Nanobody variants against a SnoaL-like domain-containing protein

The binder covers a short loop, a strand and the helix that follows them on a SnoaL-like domain-containing protein from Actinomycetes. This surface mixes charged arginines and glutamates with small alanines. All structures and binding effects described here are computed, and none has been measured.

Target sequence: MSEFATPRAVFQRLIDGVTARRPDGLPQLYAEDAVVVHPFAHPASRLEGREALRAHFARLETLPVEMKARNVVVHQTADPEVIVAEFEYAGRNTETGRDFVVPNVFVMRVRGGRIVESRDYAHHQAFEEAMA

Starting nanobody: EVQLLESGGGEVQPGGSLRLSCAASGFTSSVYMLSWYRQAPGKQREWVSVILDSGSTLYAESVKGRFTISRDNAKNTLYLQMSSLRAEDTAVYYCVRVDATEEGDEIVIRPYWGQGTLVTVKP

Modelled complex:
Amino acid sequence: MSEFATPRAVFQRLIDGVTARRPDGLPQLYAEDAVVVHPFAHPASRLEGREALRAHFARLETLPVEMKARNVVVHQTADPEVIVAEFEYAGRNTETGRDFVVPNVFVMRVRGGRIVESRDYAHHQAFEEAMA
Amino acid sequence: EVQLLESGGGEVQPGGSLRLSCAASGFTSSVYMLSWYRQAPGKQREWVSVILDSGSTLYAESVKGRFTISRDNAKNTLYLQMSSLRAEDTAVYYCVRVDATEEGDEIVIRPYWGQGTLVTVKP
């Protein structure tokens, strides 16, 4: 498996793309039929397929934020397809100047260089409060 | 039953224009995003353009400045205005609608695809 196809490499491209505000390539990190869930969202959400992910990233691009990923720790599990990534987005609402830190844990399966499923345990409330 | 029906495809000379339409029926939820895809013979399906419920639009680099996505909410219809057409724009064009639907305790974001309309740009 090439260095660019490993779960760690795909995850790194995901957070780099999100924080650089370059959404064009982000849906292509996912399999066409990928499933992503946000169990801590209220209500919880389930994104079915690459086009749902495209919509998700397009909507994120409309938000007035600047942010960076920090404190990134990637755990390779015994399953070579599966990682657990701990990280946080730290940033600022560019309209209000409010700072925020949003902790995240992703449990992500990558097959053939594409994300096929992910459970994204994000602190959605912290982000929502920052965007309020 | 939900349905997406594309129309407006056909044959056109290089440099010509076409307007594709996609009529939606049977949907009860609000649209989350609408988009166009295309698939040229022997190639993988590729994204062309999106329009969000906010009206914000994005385009693939290969079509920027030549294609315009728009919608008419009253008619539940998505459009793609194509101009300055080139041979490499020959493809089946697909309408894609992404909805948000309440299912039990969660919100499910799910795409629906039309059957496609063929655009042929003559060499």

Residues are numbered sequentially along each chain, without an antibody numbering scheme. In the starting model, the binder's CDR3 runs alongside target residues Pro43 to Glu48, while CDR1, CDR2 and part of the framework face the target helix from Glu51 to Thr62. Each candidate carries substitutions in the binder and is compared with the template, the best design up to that point.

1. S54N makes predicted binding much weaker than in the starting design. Neither serine nor asparagine at this CDR2 position holds a steady contact with the target. In CDR1, however, binder Tyr32 loses its packing against target Ala55 and Arg59 and a hydrogen bond to that arginine, so the damage may be indirect.

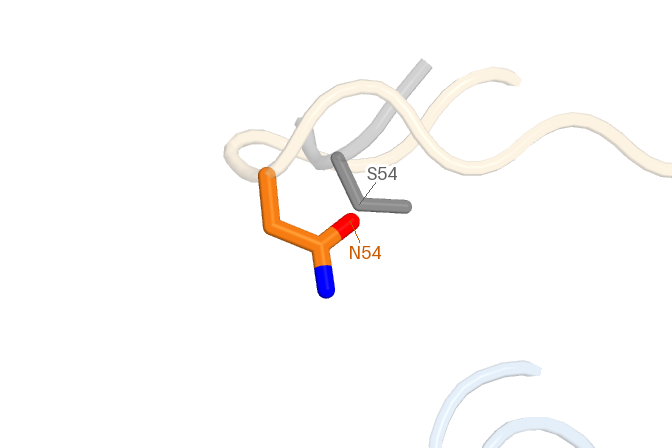
S54N, with no target residue near enough to draw; close-ups show the old side chain in gray, the new one in orange and any target residues in blue. Each close-up shows one of several predicted models, with close polar atoms joined by dashes; the text counts only contacts that most of the models share.

2. P111L scores far below the template. Binder Pro111 in CDR3 rests against target Glu51, whereas the leucine variant cannot be placed reliably on the target. Proline restricts the backbone and may help hold the loop in shape, though there is no dependable structure to confirm this.

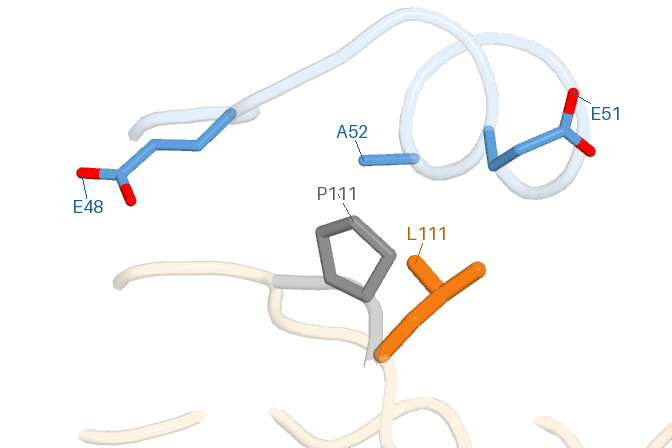
P111L beside target Glu48, Glu51 and Ala52.

3. With V108R + I109A + R110Y, predicted binding is much weaker. In the template's CDR3, Val108 lies against target Arg46 and Glu48, Ile109 pairs with their backbone, and Arg110 forms a salt bridge to target Glu48. The candidate has no trustworthy bound model. Tyrosine cannot preserve the charge pair, but the loss cannot be assigned to any single substitution.

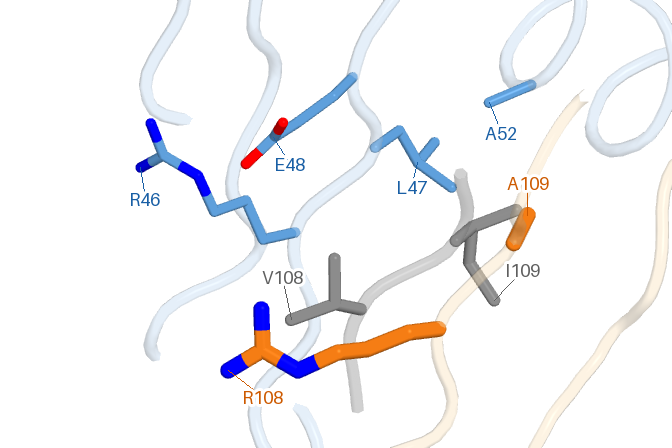
I109A and V108R with target Arg46, Leu47, Glu48 and Ala52.

4. M33W scores below the template. Binder Met33 in CDR1 touches target Ala55, and tryptophan reaches target Arg59 as well. Meanwhile, binder Tyr32 loses its packing on those same residues and a hydrogen bond to the arginine. The large indole ring seems to gain its contact at its neighbour's expense.

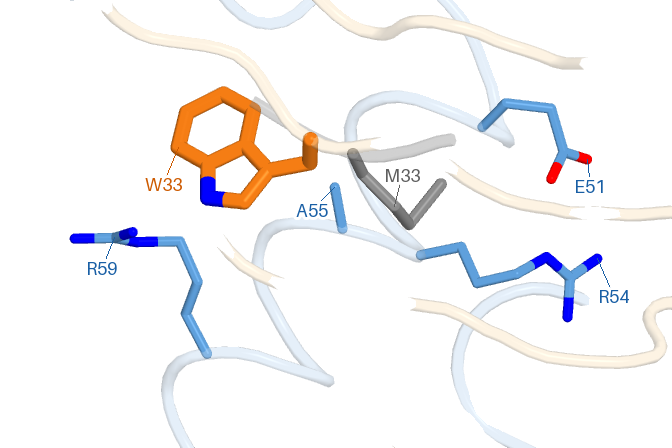
M33W facing target Glu51, Arg54, Ala55 and Arg59.

5. S56R strengthens predicted binding, and this candidate becomes the template. Binder Ser56 in CDR2 only grazes target Thr62, while the longer arginine packs against it. No new salt bridge appears, so the benefit in this setting may come from reaching the end of the helix.

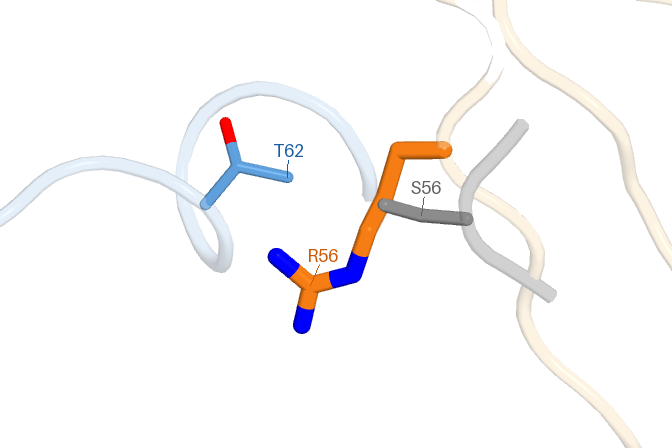
S56R next to target Thr62.

6. M33W + V98R + V108W falls far below the new template. The original binder residues all make close contacts: Met33 with target Ala55, Val98 with target Glu51, and Val108 with target Arg46 and Glu48. How the candidate would sit is uncertain. Enlarging side chains in CDR1 and CDR3 together may overcrowd the interface.

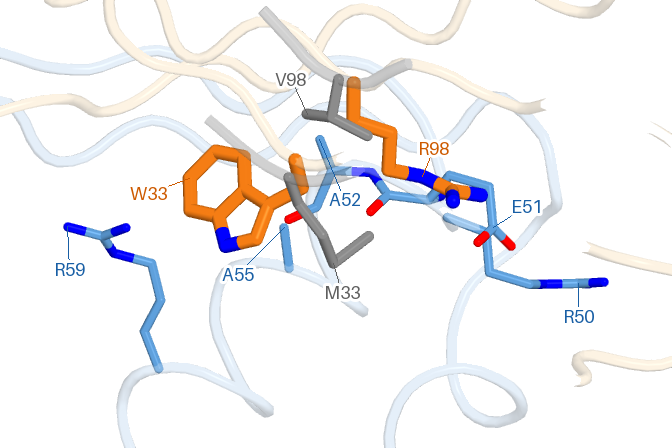
M33W and V98R, laid onto the earlier design's pose, with target Arg50, Glu51, Ala52, Ala55 and Arg59.

7. M33W alone, now on the template carrying Arg56, again gives weaker predicted binding. Tryptophan adds contact with target Arg59, binder Ser35 gains a hydrogen bond to target Glu51, and binder Val98 meets target Ala52. Yet binder Tyr32 gives up the same interactions as in candidate 4, which suggests that they are worth more than the additions.

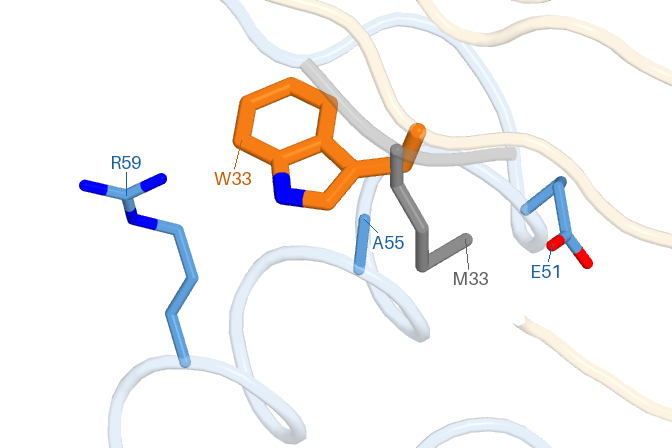
M33W with target Glu51, Ala55 and Arg59.

8. D105I + I109T + R110H scores far below the template. In CDR3, position 105 stays at the fringe of the interface, and Thr109 keeps the backbone pairing and packing of isoleucine. His110 makes a hydrogen bond to target Glu48 in place of the salt bridge, and binder Pro111 loses touch with target Glu51. These losses may outweigh the gains, which include a salt bridge from binder Arg56 to target Glu61, but the substitutions are not tested separately.

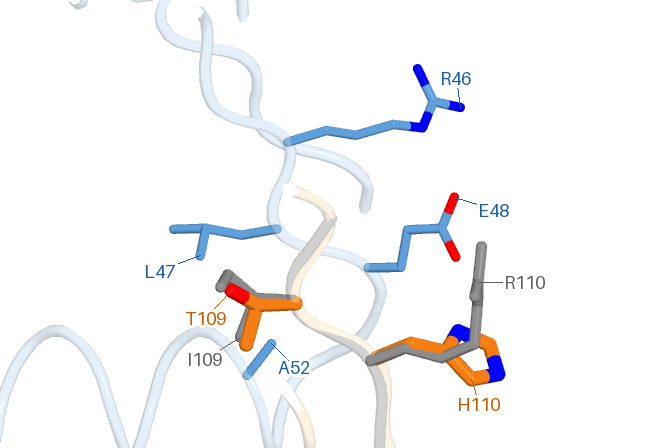
I109T and R110H alongside target Arg46, Leu47, Glu48 and Ala52.

9. I109E leaves predicted binding about the same, so the template keeps isoleucine. Glutamate retains the backbone hydrogen bonds to target Arg46 and Glu48 and still lies against target Leu47. It no longer touches target Ala52, which binder Val98 now contacts. Tolerance of such a different side chain suggests that this position works largely through its backbone.

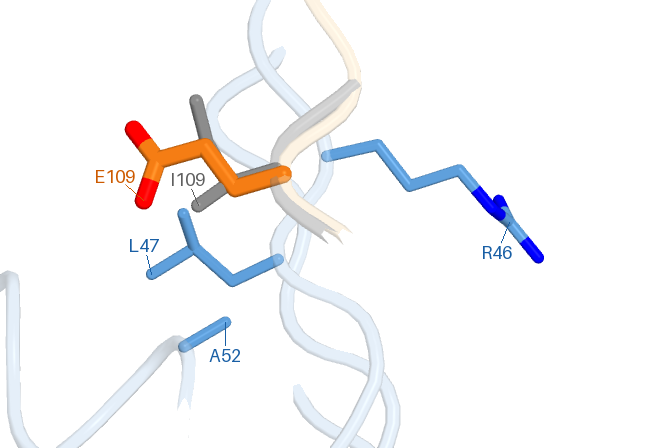
I109E near target Arg46, Leu47 and Ala52.

10. D105G scores level with the template and is not kept. Aspartate and glycine alike only brush target Pro43 and Ala44. Removing the charged side chain makes little difference, as is reasonable for a CDR3 residue at the rim of the site.

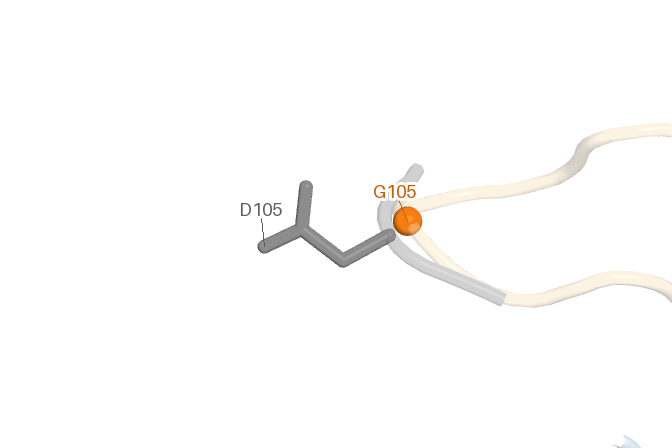
D105G, with no target residue close enough to be shown.

11. Predicted binding is stronger with M33A, which is carried forward. Alanine makes only faint contact with target Ala55, where methionine packed, but binder Tyr32 now reaches target His56 and binder Val98 meets target Ala52. Together with the tryptophan results, this suggests that a small residue here lets its neighbours settle against the helix.

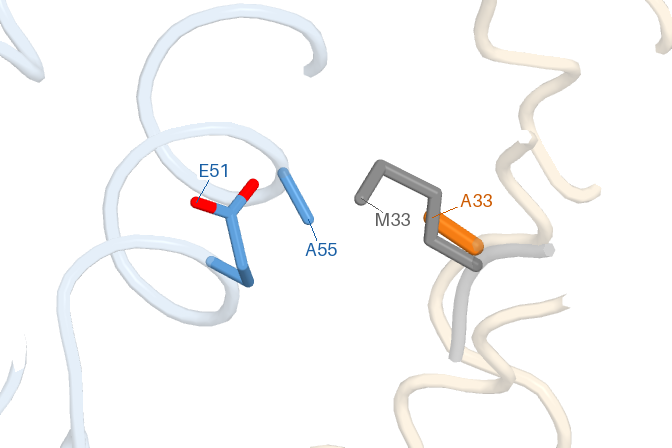
M33A opposite target Glu51 and Ala55.

12. Y32L + L52V + D53W weakens predicted binding. Binder Leu32 keeps none of the tyrosine's steady contacts with target Ala55, His56 and Arg59. In CDR2, Val52 touches target Ala58 but no longer Arg59, and Trp53 cannot form the aspartate's salt bridge to it. Every substitution loosens the hold on the same arginine, a plausible shared cause, although their individual costs are unknown.

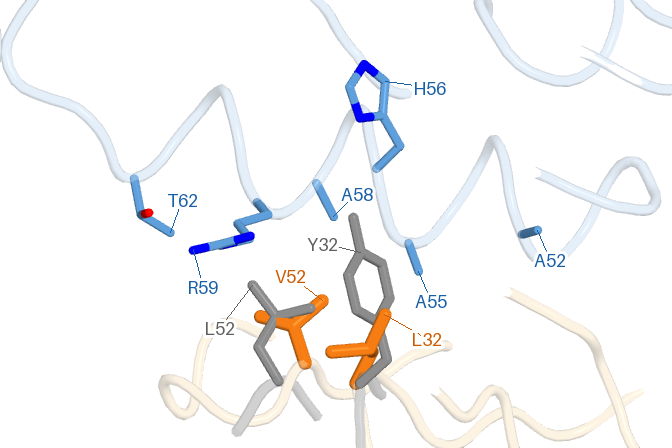
Y32L and L52V with target Ala52, Ala55, His56, Ala58, Arg59 and Thr62.

13. I107S makes no appreciable difference to predicted binding, and the template is unchanged. Serine gives up the isoleucine's packing on target Pro43, and binder Glu106 loses contact with target Ala44. The backbone hydrogen bonds from position 107 to target Ala44 and Arg46 persist, so main-chain pairing again appears to matter more than the side chain.

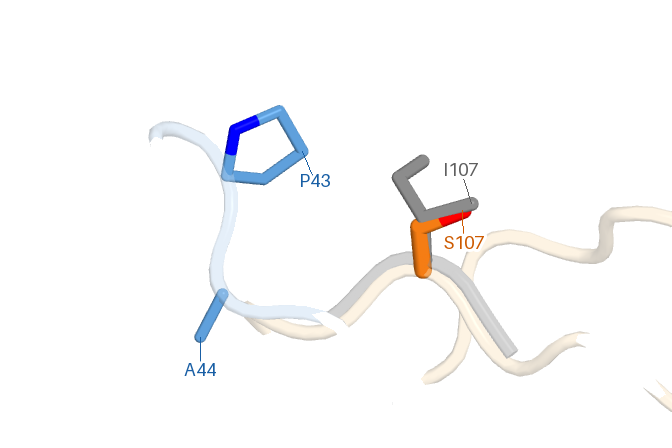
I107S beside target Pro43 and Ala44.

14. R56S scores above the template and replaces it, restoring the starting serine. Contact with target Thr62 becomes marginal again, while binder Leu58 gains packing against target Glu61. The only sequence difference from the comparison in candidate 5 is alanine in place of methionine at binder position 33, so the preference at position 56 seems to depend on how the rest of the binder sits.

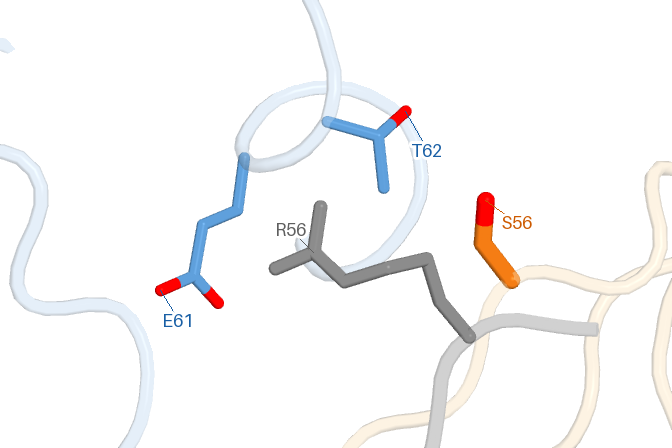
R56S near target Glu61 and Thr62.

15. L52Y gives much weaker predicted binding. Binder Leu52 in CDR2 lies against target Ala58 and Arg59, whereas tyrosine contacts target Ala55 and Ala58 and leaves the arginine. Binder Leu58 also parts from target Glu61. The longer, rigid ring probably fits this stretch of helix less well than leucine does.

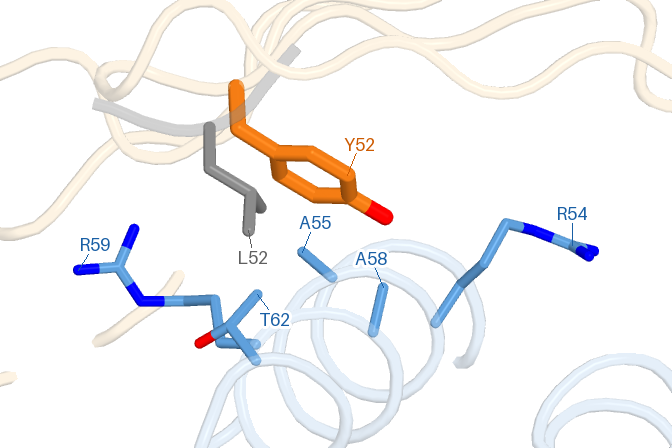
L52Y facing target Arg54, Ala55, Ala58, Arg59 and Thr62.

16. L58Y comes in below the template. Binder Leu58 in CDR2 spans target Ala58 and Glu61, but tyrosine keeps only the alanine contact. Packing on target Glu61 also tracks the outcomes of candidates 14 and 15, so it may be useful in itself or a sign of a well-seated loop.

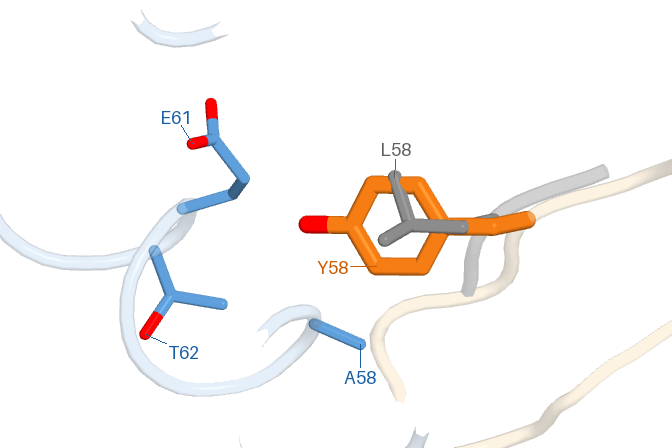
L58Y with target Ala58, Glu61 and Thr62.

17. D53E + S54N + E102L yields stronger predicted binding, and all three enter the template. Binder Glu53 keeps the salt bridge to target Arg59, while positions 54 in CDR2 and 102 in CDR3 have no lasting target contact before or after. Binder Tyr37 loses a hydrogen bond to target Arg54. These contacts do not explain the gain. S54N alone is strongly unfavorable in candidate 1, so its effect either depends on context or is outweighed here.

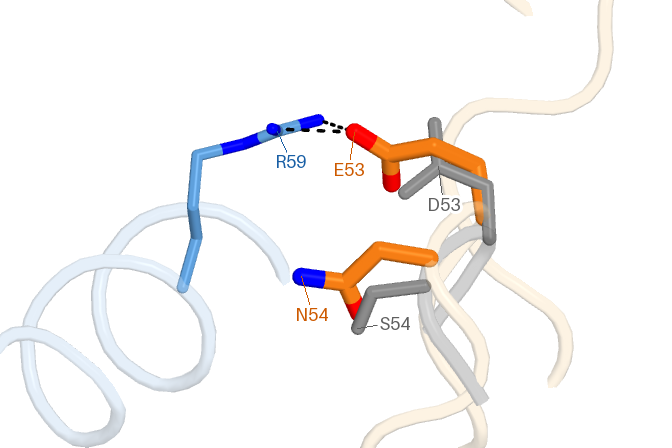
D53E and S54N near target Arg59.

18. A33V + V98A + E106D scores far below the template. Before the change, binder Ala33 skims target Ala55, binder Val98 rests on target Ala52, and binder Glu106 lies along target Ser45 and Arg46. No reliable arrangement emerges for the candidate. Added bulk in CDR1 or shorter side chains in CDR3 could be responsible, and this comparison cannot separate them.

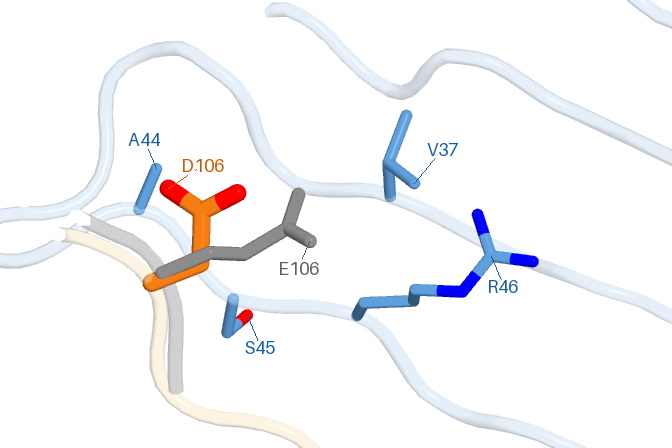
E106D with target Val37, Ala44, Ser45 and Arg46.

The best design overall is candidate 17, which differs from the start by M33A + D53E + S54N + E102L. Its predicted binding is much stronger than that of the starting nanobody, and its interface is modelled with confidence.

Final sequence: EVQLLESGGGEVQPGGSLRLSCAASGFTSSVYALSWYRQAPGKQREWVSVILENGSTLYAESVKGRFTISRDNAKNTLYLQMSSLRAEDTAVYYCVRVDATLEGDEIVIRPYWGQGTLVTVKP

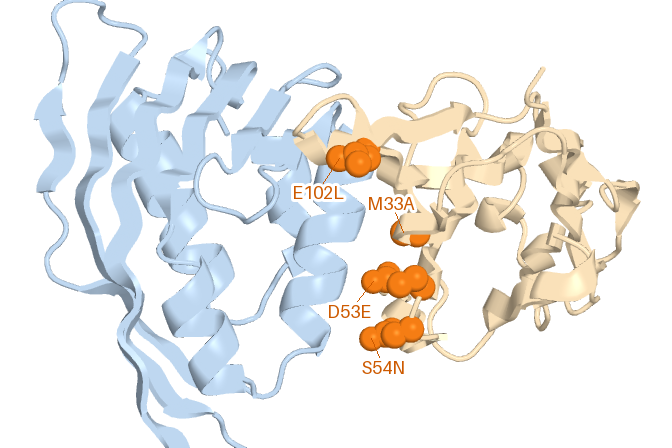
The whole final complex, with the target in pale blue, the binder in pale orange and the side chains that differ from the start as orange spheres.

On the target helix, the predictions favor a binder that surrounds Arg59. In the binder, this means tyrosine at position 32 for packing and hydrogen bonding, leucine at 52, and an acidic side chain at 53 for the salt bridge. Alanine is preferred at binder position 33, apparently because it leaves room, and leucine at 58 covers target Ala58 and Glu61. Earlier in the helix, the final model has binder Tyr37, Val96, Pro111 and Trp113 around target Glu51, binder Val98 on target Ala52, and binder Trp47 on target Arg54. Of this last group, only Pro111 is tested alone.

Along the target's loop and strand, the favored designs pair the CDR3 backbone at positions 107 and 109 with target Ala44, Arg46 and Glu48, and keep binder Arg110 opposite target Glu48. Taken singly, glycine at binder position 105, serine at 107 and glutamate at 109 are tolerated, while choices at 54 and 56 need checking in each new background. The predictions argue against bulky aromatic residues at binder positions 33, 52 and 58, against leucine in place of Pro111, and against changing several contacting CDR3 residues at once.